Scientist: The starting design is an antibody Fv against a UmuC domain-containing protein from Gammaproteobacteria, possibly just one domain of it.

Target: MNAFFCSIEQMDHPEWQGKPVGVTNGATGTCIITCSYEARAWGVCTGMRVNRAREICPGFTQIASRPERYAEVSANIMDALLAITPDLEVFSVDEAFLARIIHKKGRTSFNQLI

Starting heavy chain (HC) and light chain (LC): VH: EVQLVQSGRGLVRPGGSLRLSCAASGFTFSKYAMSWVRQGPGMGLEWVSTISDNSYFIYYVDSVKGRFTISRDNSKDTLFLHMTSLRAEDTAVYYCAKLSEFFFFLYYIDSWGQGTLVTVSS VL: DIVMTQSPSTLSASVGDRVTITCRASQSIHGYLAWYQQKPGKAPKLLMYKASNLHTGVPSRFSGSGSGTEFTLTISSLQTDDFATYYCQKMLGYRLTFGPGTKVEIK

Predicted complex (target, then binder):
Amino acid sequence: MNAFFCSIEQMDHPEWQGKPVGVTNGATGTCIITCSYEARAWGVCTGMRVNRAREICPGFTQIASRPERYAEVSANIMDALLAITPDLEVFSVDEAFLARIIHKKGRTSFNQLI
Amino acid sequence: EVQLVQSGRGLVRPGGSLRLSCAASGFTFSKYAMSWVRQGPGMGLEWVSTISDNSYFIYYVDSVKGRFTISRDNSKDTLFLHMTSLRAEDTAVYYCAKLSEFFFFLYYIDSWGQGTLVTVSS
Amino acid sequence: DIVMTQSPSTLSASVGDRVTITCRASQSIHGYLAWYQQKPGKAPKLLMYKASNLHTGVPSRFSGSGSGTEFTLTISSLQTDDFATYYCQKMLGYRLTFGPGTKVEIK
């Protein structure tokens, strides 16, 4: 499963690129919604408590979710996709695909969409 | 046919508590985010809360944070709103709302419950 | 937070009139806006999403347009069934912010 939210946060905050981070529901959330690939290498996963993640993952950083920012990135991606192929079926695009696009093309057209 | 059948109407005093429920049918409940939307007397629609399909994303309008708790039981296809520390300004018709996702994080409401009147008065 | 506004707040019209309702967002919402109709004593119902996509069963006299920060809902020839309050809603994110509503009344 790709880390769409963490990919956006790492793109917006270069200091977190290559770092173990986890997104929670707000700044006080205790349950990890998703985490970066670096955190997953330590065994951090969706549903894990933040305190547990800090125990097993040195340098683990909790990031408050920003659904409005994720919605803006999603809107920019959809606008770009529809400009290329107006007949795009939205059900053929999944979260994993979007995370790969953000991850692979971060310095190209998607940097400008963000 | 999508149906959202609400119960839990109530008259409560200020400071009181009430739990609203919304029974869903006609769709796979566990695949959809859900919201509560309220409407005060003579007022417009106000979004209250949203819960994601797996309950990992939960958001509230600022005026109800710390007092209201949205939850869902996906095994019983039921949405809940637990309201505490109720105030006169919480008096409204509360609607259960099924969210459709046009694209990730782009939501609209495709189905509404019939509404539950909550009156908070002395 | 993105603030949604609507104009006019109230509109008086006769059957057969062309009616236009405006919704404005304080920041761009691209083309991602929904419209709802609500009759007195009833739950709202969806009219359209993504500014102009009619929901199933909505009469073709309803149309929508706009992008960015300004959107319009048009009823080409008002019918008795169309006297209601109309709300726009920002589709971006989990916070489903509504406009304040436009009431369409019989003249």

How does it sit?

Colleague: With each chain numbered sequentially, HC F103, F104 and F105 in CDR-H3 lie against the target's helical stretch at Y70 to M78 and nearby residues, including F5 and V93. In CDR-H2, HC Y56 covers target C31, I33, T46 and G47. LC H30 and Y32 in CDR-L1 both hydrogen-bond to target D79. Every structure and effect on binding here comes from computation, not experiment.

Scientist: What does HC F103->M do?

Colleague: It is predicted to be deleterious. Phenylalanine touches target S74, I77, M78, V90 and V93, whereas methionine lets go of I77 and V90. The slimmer side chain probably covers this largely hydrophobic patch less well.

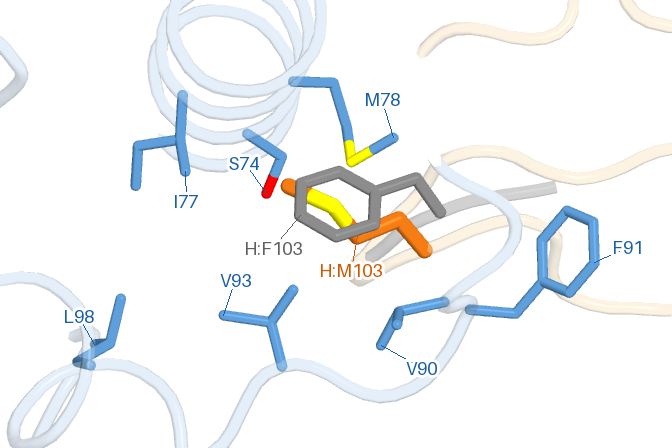
HC F103->M beside target S74, I77, M78 and V93, with the old side chain gray, the new one orange and target residues blue. Only one of the repeated predictions is pictured each time, with dashes for its possible hydrogen bonds; the description keeps to bonds found in a majority of the models.

Scientist: And LC Y32->R?

Colleague: The calculation strongly disfavors it. Tyrosine rests against target A75 and hydrogen-bonds to D79. Arginine could in principle pair with that aspartate, but the variant has no reliable modelled placement, so its contacts are unknown.

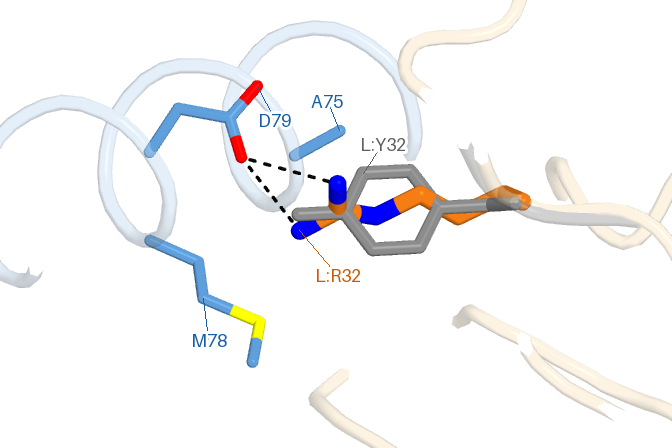
LC Y32->R near target A75, M78 and D79.

Scientist: What about LC H30->K with LC G93->I?

Colleague: That pair is predicted to be strongly deleterious. Histidine meets target A75, N76 and D79, while the CDR-L3 glycine only grazes P67 and A71. The new complex is too uncertain to show which substitution is responsible.

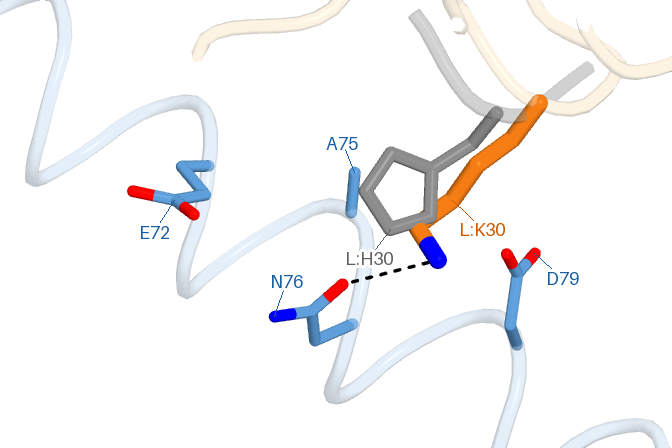
LC H30->K near target E72, A75, N76 and D79.

Scientist: How does HC F105->M fare?

Colleague: It is favored by the calculation and becomes the parent, the design on which further variants are built. Methionine keeps target F5, Y70 and A71 and trades F4 for P67, although HC I58 loses its backbone hydrogen bond to target N25. A flexible hydrophobic chain may fit this site better than a rigid ring.

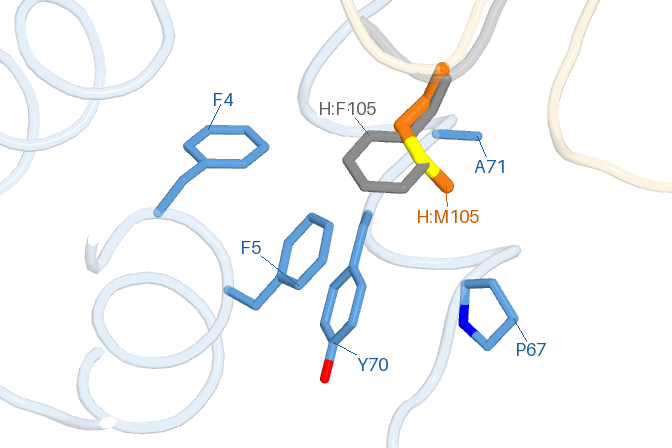
HC F105->M among target F4, F5, P67, Y70 and A71.

Scientist: Suppose we combine HC Y56->W and LC L92->R.

Colleague: The predicted effect is deleterious. Tryptophan reproduces tyrosine's contacts, and arginine lies closer against target A71 and E72 than leucine does. However, LC H30 gives up hydrogen bonds to target E72 and D79, gaining one to N76. That shift may outweigh a new salt bridge between LC K90 and target E68.

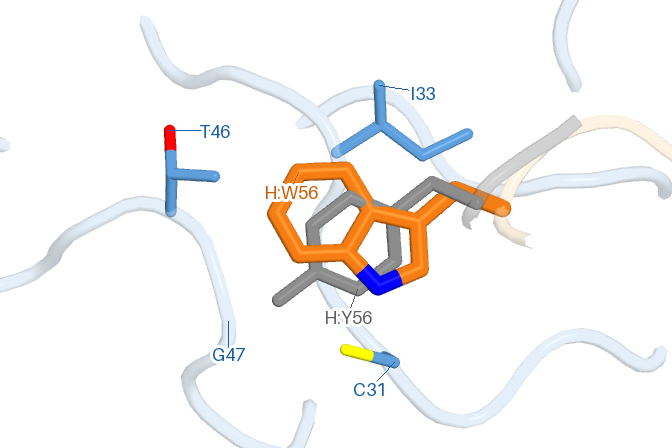
HC Y56->W against target C31, I33, T46 and G47.

Scientist: What happens with LC Y32->F and LC G93->F?

Colleague: Together they are heavily disfavored by the calculation. Phenylalanine lacks the hydroxyl that tyrosine can offer target D79, and a ring replaces a glycine near target A71. Without a trustworthy structure, neither change can be singled out.

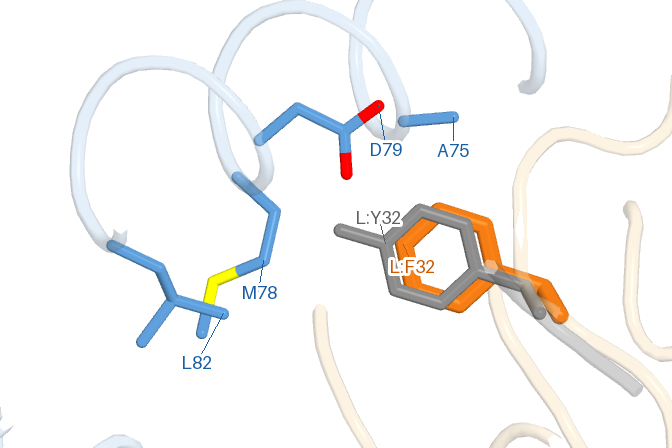
LC Y32->F near target A75, M78, D79 and L82.

Scientist: And HC F102->T alongside LC H30->L?

Colleague: This variant is predicted to be deleterious. Threonine loses phenylalanine's contact with target M78. Leucine touches target A75 and N76 but cannot make histidine's hydrogen bonds to E72 and D79. Either loss could account for the result.

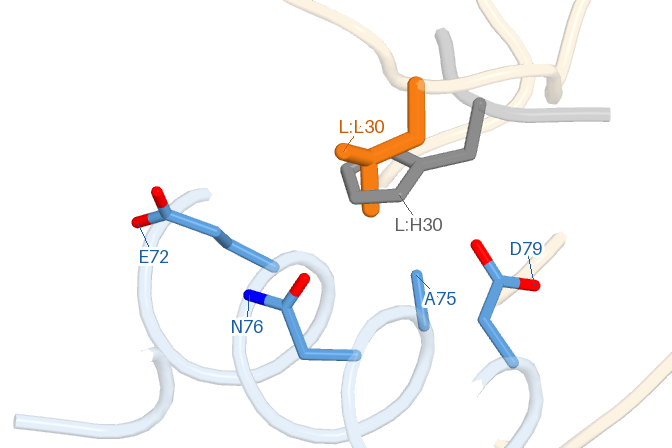
LC H30->L beside target E72, A75, N76 and D79.

Scientist: What does LC Y32->I change?

Colleague: It is predicted to be neutral, so the parent stays. Isoleucine holds on to target M78 but drops A75 and the D79 hydrogen bond, while HC F103 gains target L88. That hydrogen bond seems dispensable when a hydrophobic side chain still meets M78.

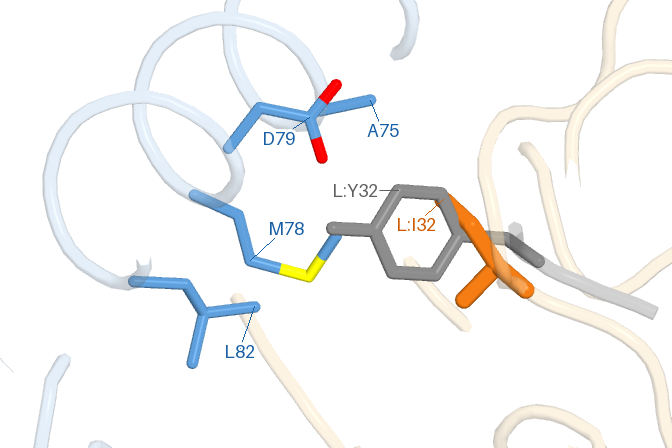
LC Y32->I near target A75, M78, D79 and L82.

Scientist: How about HC Y56->S with LC G93->R?

Colleague: The calculation weighs heavily against them. Serine removes the ring that covers target C31, I33 and T46, and arginine adds bulk and charge near target A71. No dependable binding arrangement emerges, leaving the cause open.

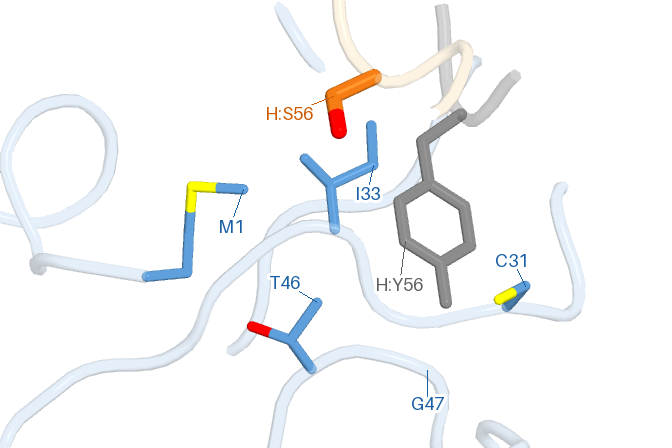
HC Y56->S near target C31, I33, T46 and G47.

Scientist: And HC Y56->M with HC I58->V?

Colleague: Their predicted effect is neutral, and neither is kept. Methionine retains target C31 and I33 but loses T46 and the backbone hydrogen bond to N25. Valine's backbone now bonds to N25, which isoleucine only brushes in the parent, so the changes may offset each other.

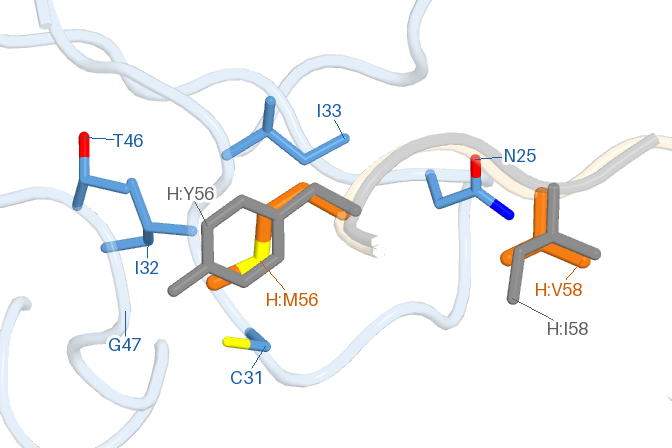
HC Y56->M and I58->V around target N25, C31, I33 and T46.

Scientist: What comes of LC H30->N plus LC G93->V?

Colleague: They are predicted to be markedly deleterious. Asparagine hydrogen-bonds to target N76 and D79 but loses histidine's bond to E72 and its snug contact with A75. Valine reaches target P67 and E68. Polar bonds alone may not replace the histidine ring, though valine could equally be responsible.

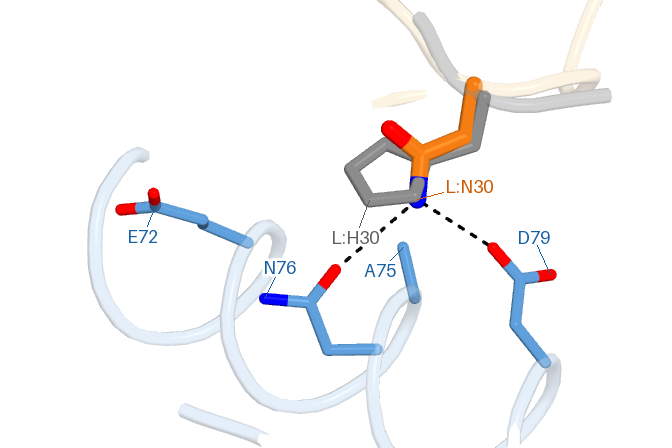
LC H30->N beside target E72, A75, N76 and D79.

Scientist: Consider LC Y32->L together with LC Y94->G.

Colleague: This pair is predicted to be beneficial, and both substitutions enter the parent. Leucine keeps target M78, now also touched by LC K50, while giving up A75 and D79. Glycine removes a ring that only skims target P67. Better burial of M78 might help, but the credit cannot be divided.

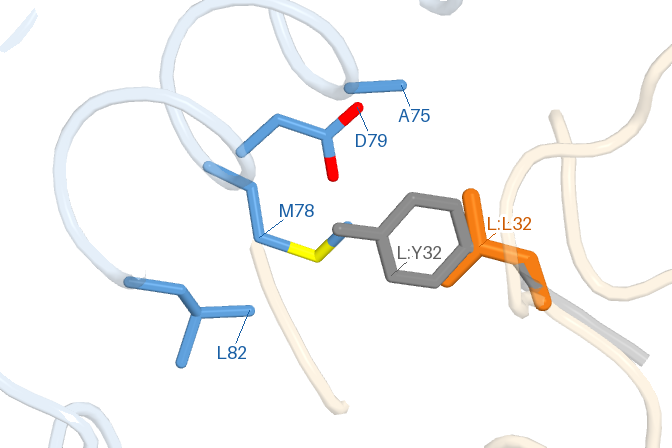
LC Y32->L near target A75, M78, D79 and L82.

Scientist: What about LC G93->M with LC R95->P?

Colleague: The calculation favors them, and this variant becomes the parent. Methionine sits loosely by target P67, E68 and A71, and proline loses arginine's faint contact with E68. Elsewhere, HC Y56 exchanges target I33 for C31 and G47, and HC I58 regains its bond to N25. The local contacts explain little; perhaps proline, following the new glycine, reshapes CDR-L3 to accommodate the larger residue.

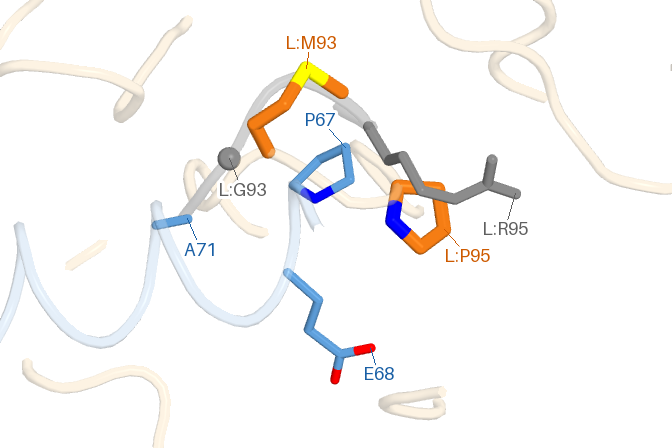
LC G93->M and R95->P near target P67, E68 and A71.

Scientist: And HC Y56->D with the reversion HC M105->F?

Colleague: That combination is strongly disfavored by the calculation. Aspartate abandons target N25, C31, T46 and G47, touching only M1, and phenylalanine loses target P67. The reversion undoes an earlier predicted gain, and a short, charged side chain probably suits the C31 patch poorly too.

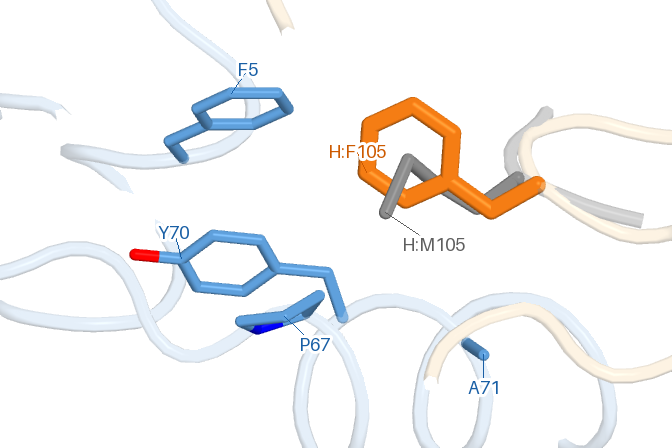
HC M105->F among target F5, P67, Y70 and A71.

Scientist: What does HC Y56->F do?

Colleague: It is predicted to be neutral, leaving the parent unchanged. Phenylalanine preserves the contacts with target C31, T46 and G47 and the backbone bond to N25, suggesting that tyrosine's hydroxyl contributes little.

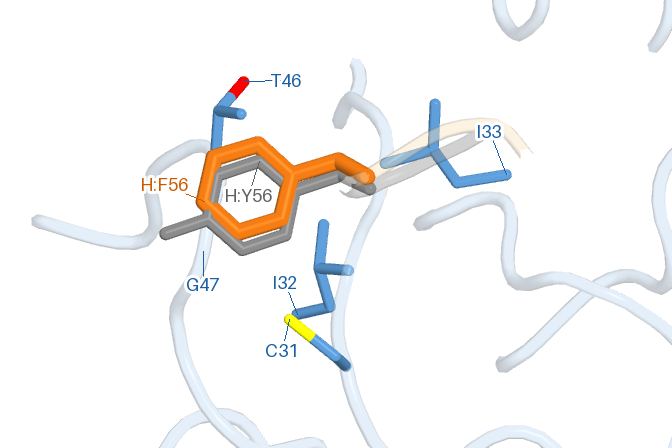
HC Y56->F against target C31, I33, T46 and G47.

Scientist: How does HC F103->I compare?

Colleague: The calculation disfavors it. In this parent, phenylalanine spans target S74, I77, M78, L81, L88 and V93, while isoleucine reaches only M78. As with methionine, hydrophobicity seems insufficient without the ring's breadth.

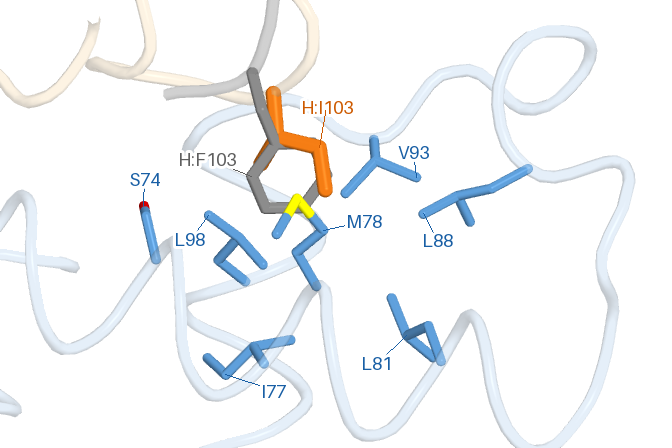
HC F103->I among target S74, I77, M78, L81, L88 and V93.

Scientist: And HC Y59->F with LC L32->K?

Colleague: The predicted effect is strongly deleterious. Phenylalanine still touches target P67, and lysine keeps target M78 while adding a salt bridge to D79, so the contacts hardly explain it. Since arginine is also disfavored at LC 32, desolvating a charge beside M78 may be costly, though the HC substitution could contribute.

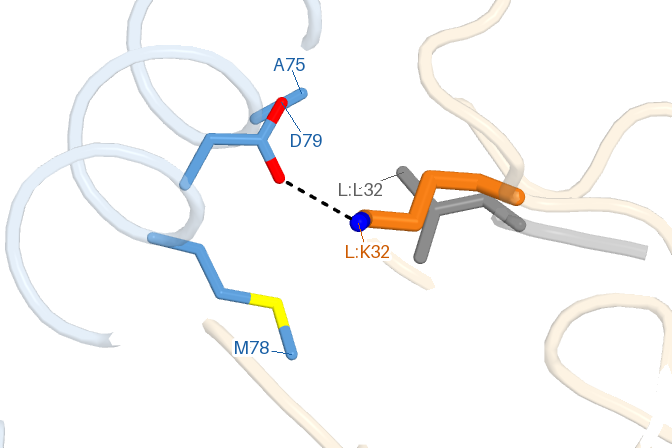
LC L32->K beside target A75, M78 and D79.

Scientist: Which design comes out best overall?

Colleague: The one carrying HC F105->M and LC Y32->L, G93->M, Y94->G and R95->P. The calculation favors it far above the start and models its interface confidently, though LC D1 lies near the like-charged target E68.

Final sequences: VH: EVQLVQSGRGLVRPGGSLRLSCAASGFTFSKYAMSWVRQGPGMGLEWVSTISDNSYFIYYVDSVKGRFTISRDNSKDTLFLHMTSLRAEDTAVYYCAKLSEFFFMLYYIDSWGQGTLVTVSS VL: DIVMTQSPSTLSASVGDRVTITCRASQSIHGLLAWYQQKPGKAPKLLMYKASNLHTGVPSRFSGSGSGTEFTLTISSLQTDDFATYYCQKMLMGPLTFGPGTKVEIK

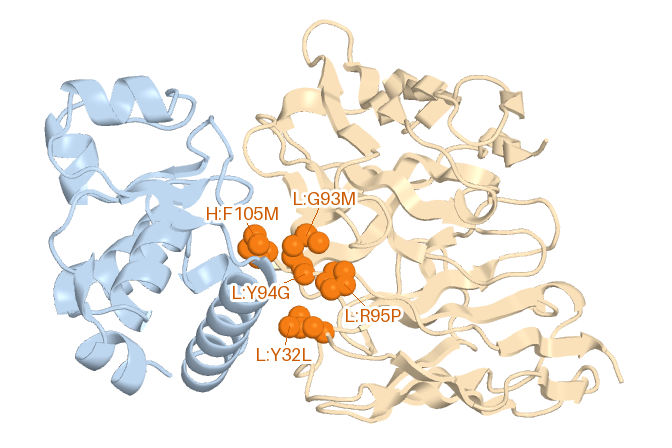
The whole final complex, with the target pale blue, the binder pale orange and side chains that differ from the start as orange spheres.

Scientist: So what does this target want from a binder?

Colleague: The predictions favor a hydrophobic CDR-H3 core: phenylalanine at HC 103 against target I77, M78, L81 and V93, and methionine at HC 105 against F5, P67, Y70 and A71. HC F104, never varied, hydrogen-bonds through its backbone to target S74 and lies over V93 to E95 and L98.

Around that core, they favor a sizeable uncharged residue at HC 56 near target C31, and histidine at LC 30 for target E72 and D79, although that histidine is only ever replaced alongside other changes. LC 32 suits a hydrophobic side chain against target M78.

They argue against slimming HC 103, and more tentatively against small polar residues at HC 56. Positive charge at LC 32 is disfavored despite the nearby target D79. Enlarging LC 93 also calls for caution, since it is favored only as methionine with LC G94 and P95 beside it.